The target is a DUF4926 domain-containing protein from Pseudarthrobacter, possibly just one domain of it, and the binder is an antibody Fv. The structures and binding effects described here are all computed, and none has been measured.

Target sequence: MSKPKPLAVFRDSEEHPMNEVLADFIGSVVTVTRKDGRRHWGLLRPEVLDDYEVVMPDTGAPLATFDRQEIVELAVWSEA

Starting binder: VH: QVQLQESGPGLVAPSQSLSITCTVSGFSLTDSGVNWVRQPPGKGLEWLGMIFSDGDTYYNSALKSRLSISKDNSKSQVFLKMNSLHTDDTARYYCARMGGSKTDYWGQGTTLTVSS VL: DIVLTQSPASLSASVGETVTITCRASGNNAFYLAWYQQKQGKSPQLLVYSASYLADGVPSRFSGSGSGTQYSLKINSLQPEDFGSYYCQHDDDDSYTFGGGTKLEIK

Backbone model:
Amino acid sequence: MSKPKPLAVFRDSEEHPMNEVLADFIGSVVTVTRKDGRRHWGLLRPEVLDDYEVVMPDTGAPLATFDRQEIVELAVWSEA
Amino acid sequence: QVQLQESGPGLVAPSQSLSITCTVSGFSLTDSGVNWVRQPPGKGLEWLGMIFSDGDTYYNSALKSRLSISKDNSKSQVFLKMNSLHTDDTARYYCARMGGSKTDYWGQGTTLTVSS
Amino acid sequence: DIVLTQSPASLSASVGETVTITCRASGNNAFYLAWYQQKQGKSPQLLVYSASYLADGVPSRFSGSGSGTQYSLKINSLQPEDFGSYYCQHDDDDSYTFGGGTKLEIK
Repeated sequence: MSKPKPLAVFRDSEEHPMNEVLADFIGSVVTVTRKDGRRHWGLLRPEVLDDYEVVMPDTGAPLATFDRQEIVELAVWSEA
Repeated sequence: QVQLQESGPGLVAPSQSLSITCTVSGFSLTDSGVNWVRQPPGKGLEWLGMIFSDGDTYYNSALKSRLSISKDNSKSQVFLKMNSLHTDDTARYYCARMGGSKTDYWGQGTTLTVSS
Repeated sequence: DIVLTQSPASLSASVGETVTITCRASGNNAFYLAWYQQKQGKSPQLLVYSASYLADGVPSRFSGSGSGTQYSLKINSLQPEDFGSYYCQHDDDDSYTFGGGTKLEIK
């Protein structure tokens, strides 16, 4: 995490469906929080079908892959 | 009505092993992870470890060699095992659903006394 | 692993006063910092998550703030039911950490 405070924080809701929020921040450095509390940090990229991944911003090395339905919170650290 | 309840042996001799069961209701272990936390008498909270919905486990690095967490999703149970007990392991042991959520849930805890 | 240093370790205050408890994280950003209250003989209860968001049912006299490595819990207009112990807590990908705690005693 490169900044002490995120630019924005989104929580899954009818007003902010996570599927729509995740798509809006492809190319941003993010932290995602899963239903079970697990967090993944990295550069957000789309994966196959409805999956997403985070990668190391400077190298592109894969860090985690997740289904959008598992995400309850998104913190955005950088603009896309 | 989410509930967690710990059940353990109460009293164990030094060098023996601890086994505590956390029985959950009101949610599925396939949807949520569980943490283990202990509190020695008069002291603060100490995180022991966690098991995530997919079964991955993580442990307090200072205790990792003595800890094992597992679960049985169909029985709604999470298990904490700790080997080579010392009198310093005397504490109240909690299971909890915590992290990433605006609401948390804790069991009432079960007391373990390690004494000869 | 992040080490969380709470201060003060104990604090006495009168009903109606405002108190502030601090938590310093070692190393980097601890944005996912939570605050817990524990009353004598009870399980801990979540007060604040992600630094500044109140948990469900928590009175508005509680507030969390901070960023980076410095975080605070503020209790305005202290009430008799607020005495007890307070813990900050941080989680990352593979571990959780509690601060050492602050015992709040009502004068």

The site combines target strand residues, including V9, R11, T31, R38, R39, V72 and E73, with loop residues K3 to P6, K35, D36 and W77. It offers many positive charges alongside some nonpolar surface. In the starting model, the heavy chain meets target D36 and R38, while the light chain reaches from the target's N-terminus across R11 to R39.

Numbering runs sequentially along each chain, without an antibody numbering scheme. Each step mutates the best design so far, called the reference, and is compared with it. The starting binder is the first reference.

Q: Is the heavy-chain G33V/D54A variant predicted to bind less well than the reference?

A: Yes, less well, and the model cannot place it reliably. Heavy-chain D54 forms a salt bridge with target R38 that alanine cannot make, and valine adds bulk where G33 grazes target D36. Either could be responsible.

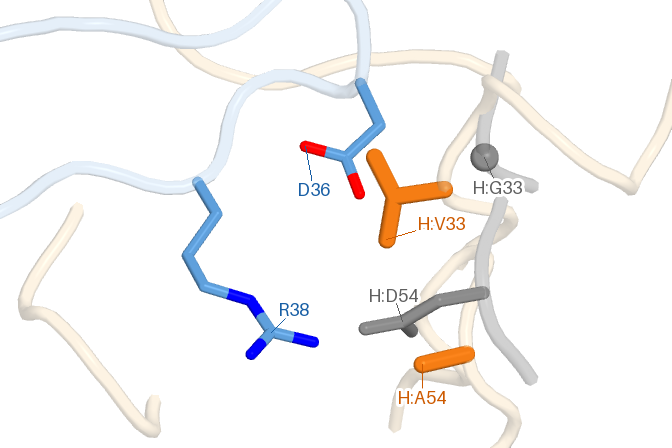
Heavy-chain G33V/D54A with target D36 and R38; in the close-ups, old side chains are gray, new ones orange and target residues blue. The close-ups each come from a single predicted structure, whose polar contacts are dashed; the text counts only contacts that most of the models share.

Q: What's the likely effect of light-chain Y49T/D93Y?

A: Likely a loss in binding, with no dependable pose to inspect. Light-chain Y49, a framework residue, lies against target R11, and threonine may be too short to do so. D93Y also removes a negative charge at the edge of target R39, so the cause remains open.

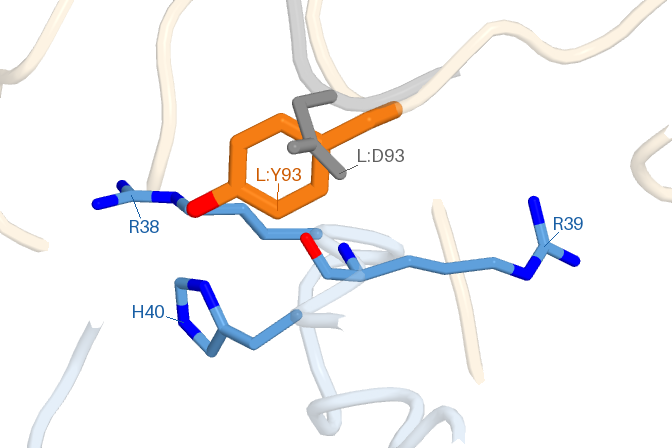
Light-chain D93Y, laid onto the earlier design's pose, with target R38, R39 and H40.

Q: Would heavy-chain S53V with light-chain Y32F/Y53R make the binder better?

A: Probably not; it looks worse, and its position on the target is uncertain. Valine lacks the hydroxyl with which heavy-chain S53 hydrogen-bonds to target D36. Light-chain Y32, resting on target T31 and R39, also loses a hydroxyl, and Y53R puts a positive charge by target R11. Each is a plausible liability.

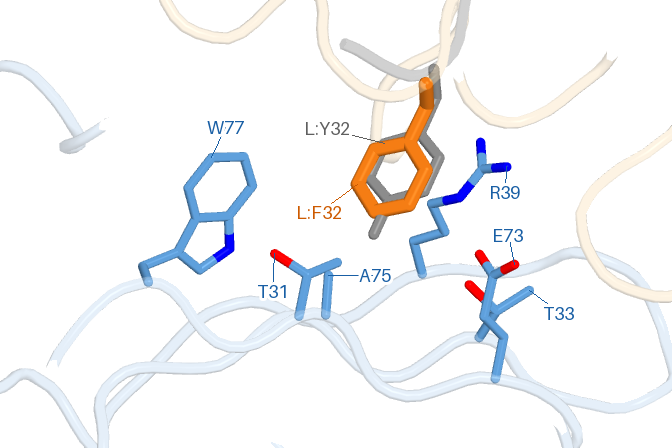
Light-chain Y32F with target T31, T33, R39, E73, A75 and W77.

Q: Does heavy-chain S32Y strengthen the predicted binding?

A: Yes, greatly. The serine only brushes target D36, whereas the tyrosine packs against target K35, whose long hydrocarbon stem suits an aromatic ring. Heavy-chain G100 also gains a backbone hydrogen bond with target K35, and heavy-chain S101 gains hydrogen bonds to target R39 and E73. This suggests that the ring helps settle CDR-H3 onto the site. The variant becomes the reference.

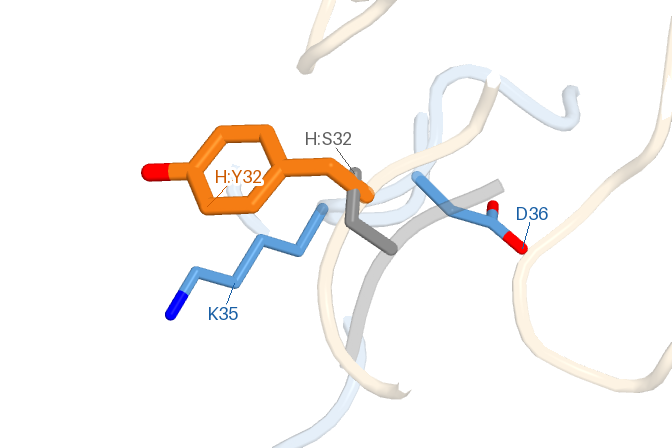
Heavy-chain S32Y with target K35 and D36.

Q: Would heavy-chain D54Y/G100T with light-chain N29D likely compromise the binder's hold?

A: Yes, likely severely. Heavy-chain Y54 reaches target R34 and E70 but gives up the salt bridge with R38. Heavy-chain T100 packs on target T33, V72 and E73 but loses glycine's backbone bond with K35. Light-chain D29 keeps a hydrogen bond to the backbone of target K3 and lets go of P4. The new contacts apparently cannot make up for those lost, and the reference stays.

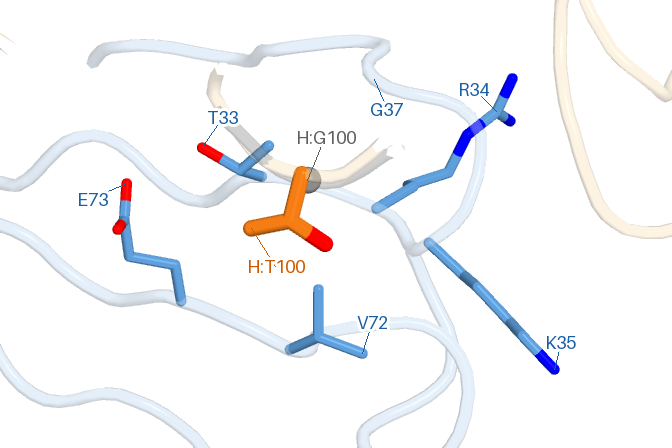
Heavy-chain G100T with target T33, R34, K35, G37, V72 and E73.

Q: Could you tell me whether light-chain F31Y/Y49I/Y53F is expected to bind more tightly or more loosely than the reference?

A: Much more loosely, with no trustworthy pose. Light-chain F31 sits on a largely nonpolar patch of target P6, V9 and W77, where an added hydroxyl may fit poorly. The other mutations alter both light-chain tyrosines that rest against target R11. The blame cannot be divided among them.

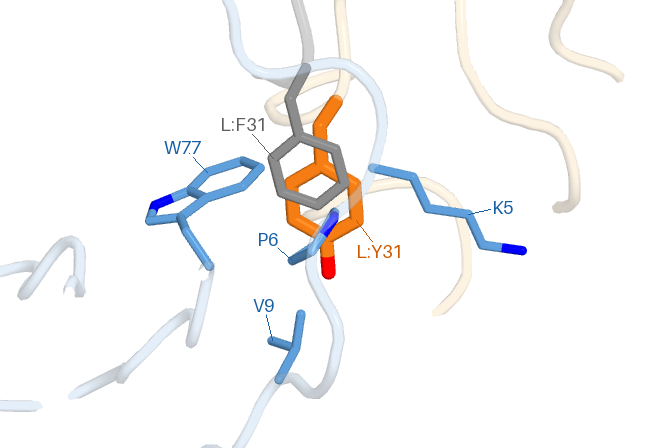
Light-chain F31Y with target K5, P6, V9 and W77.

Q: Is the heavy-chain F52Q variant predicted to bind less well than the reference?

A: Yes, far less well, and the model no longer settles on a placement. Heavy-chain F52 packs against target D36 and R38. Glutamine is flexible and polar, so the loss from this lone mutation suggests that the flat ring is an important support, even against charged residues.

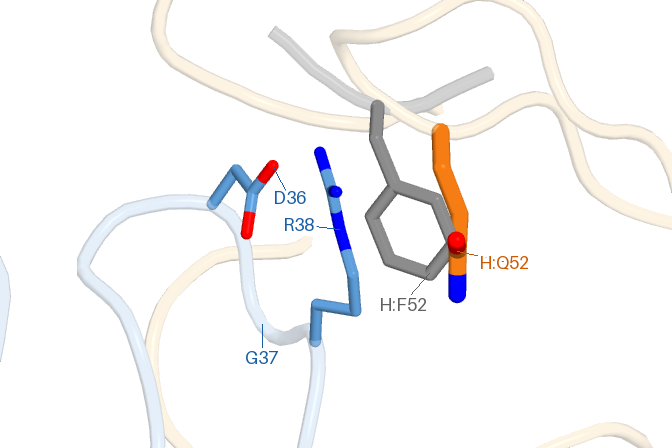
Heavy-chain F52Q with target D36, G37 and R38.

Q: What's the likely effect of heavy-chain D31S?

A: Likely a loss in binding. Serine preserves the packing on target K35 and the backbone hydrogen bond with target D36, but drops the salt bridge with K35. The missing charge is the simplest explanation, and a new contact between heavy-chain F52 and target G37 does not appear to compensate.

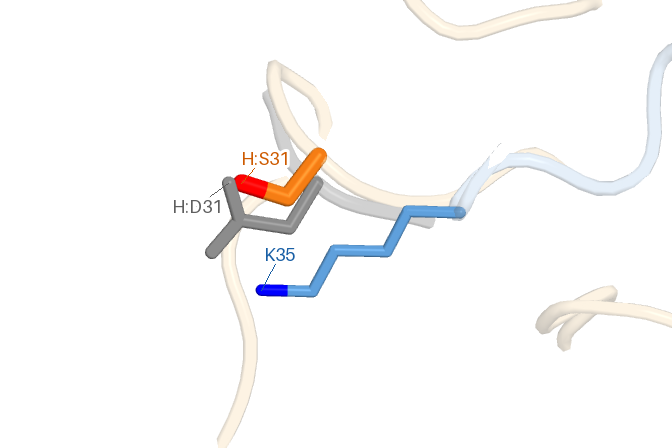
Heavy-chain D31S with target K35.

Q: Would light-chain Y49N make the binder better?

A: Probably not; it looks worse. Tyrosine lies against target R11, while the shorter asparagine makes no lasting contact with the target. Heavy-chain S101 also loses its hydrogen bonds to target R39 and E73. This framework tyrosine seems to help steady the wider interface.

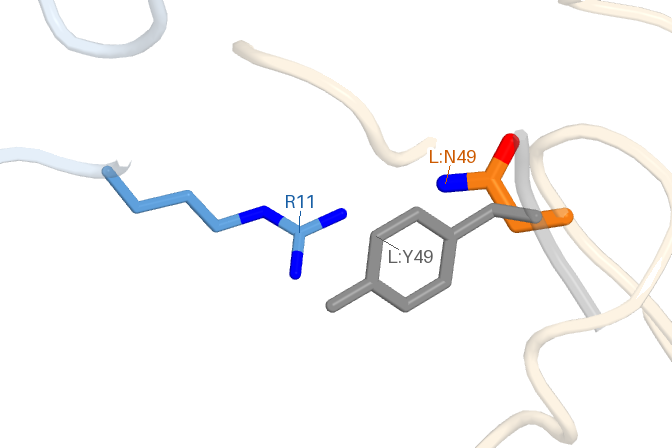
Light-chain Y49N with target R11.

Q: Does heavy-chain M98I/G99Y with light-chain S50T strengthen the predicted binding?

A: Yes, it does. Heavy-chain Y99 packs on target K35 and V72, where glycine hardly made contact, while I98 stays as peripheral as the methionine. Light-chain T50 packs on and hydrogen-bonds to target E73, and light-chain Y49 gains a hydrogen bond to target R11. Heavy-chain D31 loses its salt bridge with target K35, so that bridge is not indispensable. No single mutation can take the credit, and all three enter the reference.

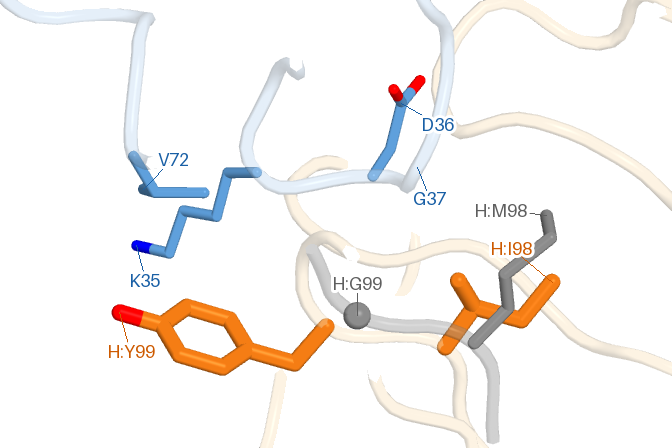
Heavy-chain M98I/G99Y with target K35, D36, G37 and V72.

Q: Would heavy-chain Y99V with light-chain D91E likely compromise the binder's hold?

A: Yes, likely by a wide margin. Heavy-chain V99 leaves target V72 and only skims K35. Light-chain E91 keeps the salt bridge with target R39, yet light-chain Y49 loses its packing on target R11 and T50 its bond to target E73. The longer acid or the branched valine may shift how the binder sits.

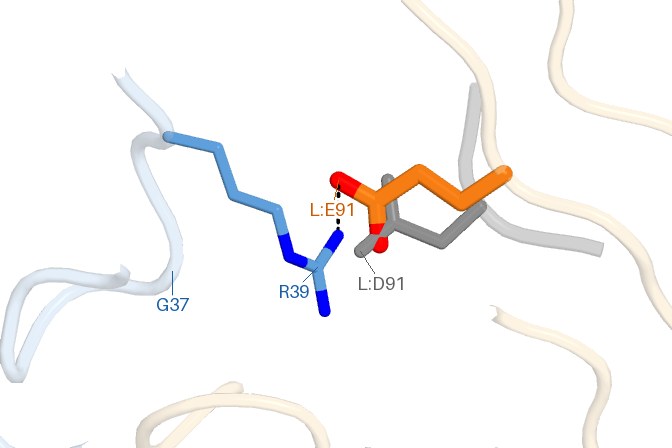
Light-chain D91E with target G37 and R39.

Q: Could you tell me whether light-chain F31I/D91T is expected to bind more tightly or more loosely than the reference?

A: More loosely. Light-chain I31 still touches target P6 and W77 but misses V9, and the neutral T91 cannot form a salt bridge with target R39. Thinner coverage of the nonpolar patch, the lost charge pair or both could explain the result.

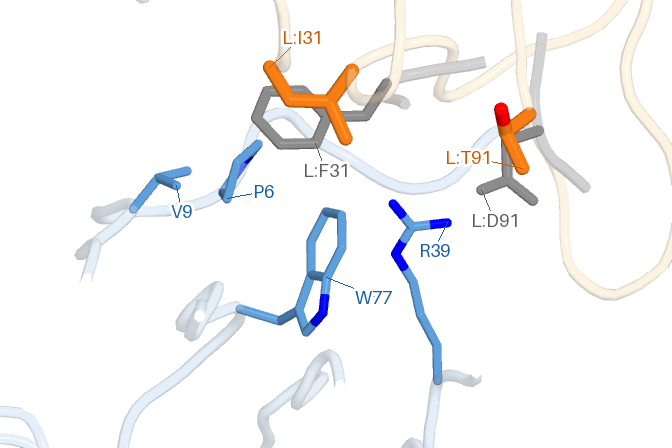
Light-chain F31I/D91T with target P6, V9, R39 and W77.

Q: Is the variant with heavy-chain Y99A and light-chain Y53E predicted to bind less well than the reference?

A: No, it is predicted to bind better. Light-chain E53 gives up tyrosine's contact with target V9 but still packs on target R11 and adds a salt bridge to it. Light-chain T50 switches its hydrogen bond from target E73 to R11, as Y49 loses its own to R11. Heavy-chain A99 hardly reaches target K35, so a ring there is evidently optional. The new charge pair is an appealing explanation, though it is not tested alone. Both mutations join the reference.

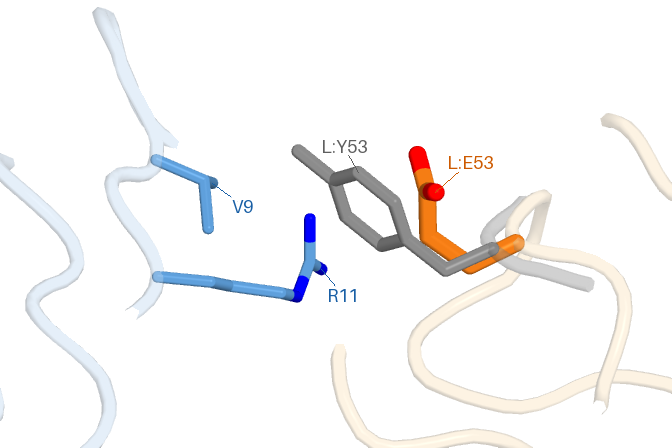
Light-chain Y53E with target V9 and R11.

Q: What's the likely effect of heavy-chain S53D/G100D?

A: Likely a large loss in binding. Heavy-chain D53 gains a salt bridge with target R38, but replaces serine's side-chain hydrogen bond to target D36 with a like charge close by. Heavy-chain D100 keeps the backbone bond with target K35 and packs on V72, while neighboring S101 loses its bond to target R39. Charge repulsion and a disturbed CDR-H3 may both contribute.

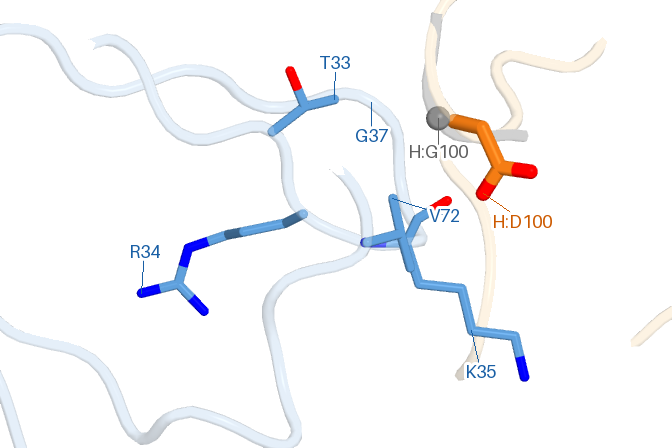
Heavy-chain G100D with target T33, R34, K35, G37 and V72.

Q: Would heavy-chain D31N with light-chain F31M/Y49W make the binder better?

A: Probably not; it looks much worse. Heavy-chain N31 still packs on target K35, and light-chain W49 on target R11. Light-chain M31 keeps target P6 and V9 but trades W77 for A75. Light-chain Y32 slips off target T31, and S67 off target P4 and K5. The light chain may be seated less well, though these shifts do not clearly explain so large a drop.

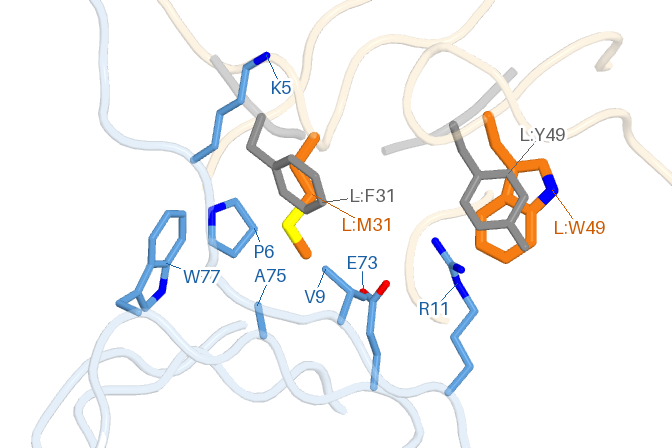
Light-chain F31M/Y49W with target K5, P6, V9, R11, E73, A75 and W77.

Q: Does heavy-chain G33S/S53D/S101N strengthen the predicted binding?

A: No, predicted binding gets weaker. Heavy-chain S33 gains a hydrogen bond to the backbone of target D36, and N101 adds target T33 to its partners R39 and E73. However, heavy-chain D53 again sets an acid beside target D36, and F52 loses its packing on target D36 and G37. S53D is common to this step and an earlier loss, which makes it a suspect without proving the case.

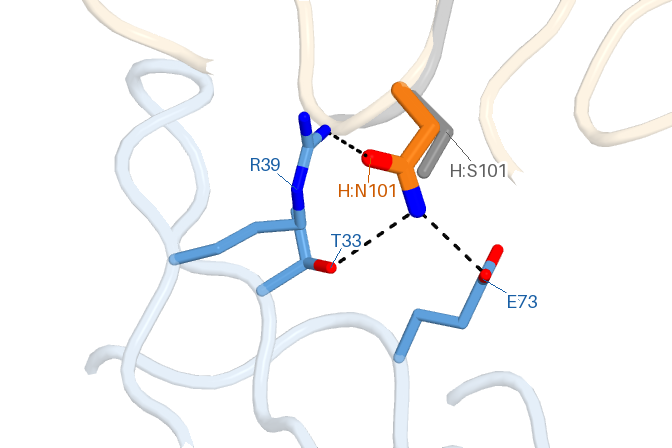
Heavy-chain S101N with target T33, R39 and E73.

Q: Would light-chain D93E likely compromise the binder's hold?

A: Unlikely; the hold probably stays about the same. Neither acid makes a lasting contact with the target, and the charge is preserved. Heavy-chain D31 picks up a backbone hydrogen bond with target D36, to no evident benefit. The reference is kept.

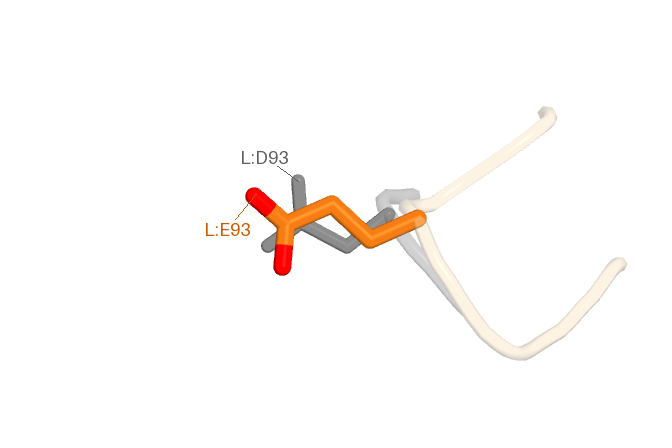
Light-chain D93E, with no target residue close enough to be drawn.

The best design overall is the reference produced by the Y99A and Y53E step. Relative to the start, it carries heavy-chain S32Y/M98I/G99A and light-chain S50T/Y53E. It is predicted to bind far better, and its modelled interface is confident.

Final binder: VH: QVQLQESGPGLVAPSQSLSITCTVSGFSLTDYGVNWVRQPPGKGLEWLGMIFSDGDTYYNSALKSRLSISKDNSKSQVFLKMNSLHTDDTARYYCARIAGSKTDYWGQGTTLTVSS VL: DIVLTQSPASLSASVGETVTITCRASGNNAFYLAWYQQKQGKSPQLLVYTASELADGVPSRFSGSGSGTQYSLKINSLQPEDFGSYYCQHDDDDSYTFGGGTKLEIK

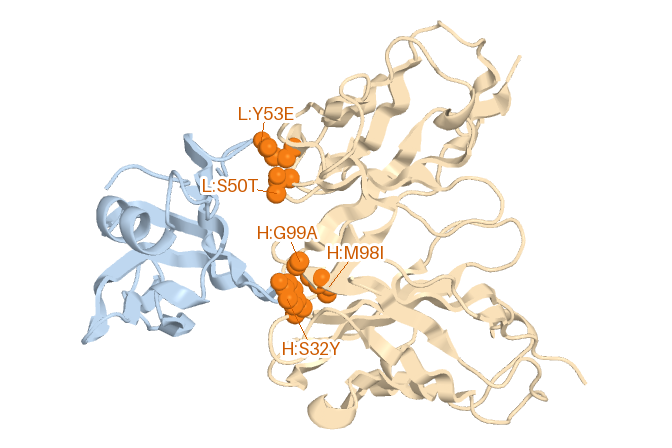
The whole final complex, with the target pale blue, the binder pale orange and side chains that differ from the start as orange spheres.

For this target, the predictions favor aromatic rings against its long, positively charged side chains. The clearest evidence comes from single mutations: heavy-chain Y32 on target K35, heavy-chain F52 on target D36 to R38, and light-chain Y49 on target R11. Light-chain F31 also appears to suit the nonpolar patch of target P6, V9 and W77, although its replacements all come with other mutations.

Around those rings, the favored design places acids by the target's bases: heavy-chain D31 near K35, heavy-chain D54 and D56 at R38, light-chain D91 at R39 and light-chain E53 at R11. Small or neutral polar residues supply hydrogen bonds, with heavy-chain S53 at target D36, G100 at the backbone of target K35 and S101 at target R39 and E73. Light-chain T50 does the same at target R11, and N29 along the target's N-terminal backbone.

The predictions argue against trading heavy-chain F52 or light-chain Y49 for polar amides, or heavy-chain D31 for serine. More tentatively, they discourage an acid at heavy-chain 53 beside target D36, a side chain at heavy-chain 100, and changes to the length or charge of light-chain D91. Extra contacts seem to help little when they displace the ones that already position the binder.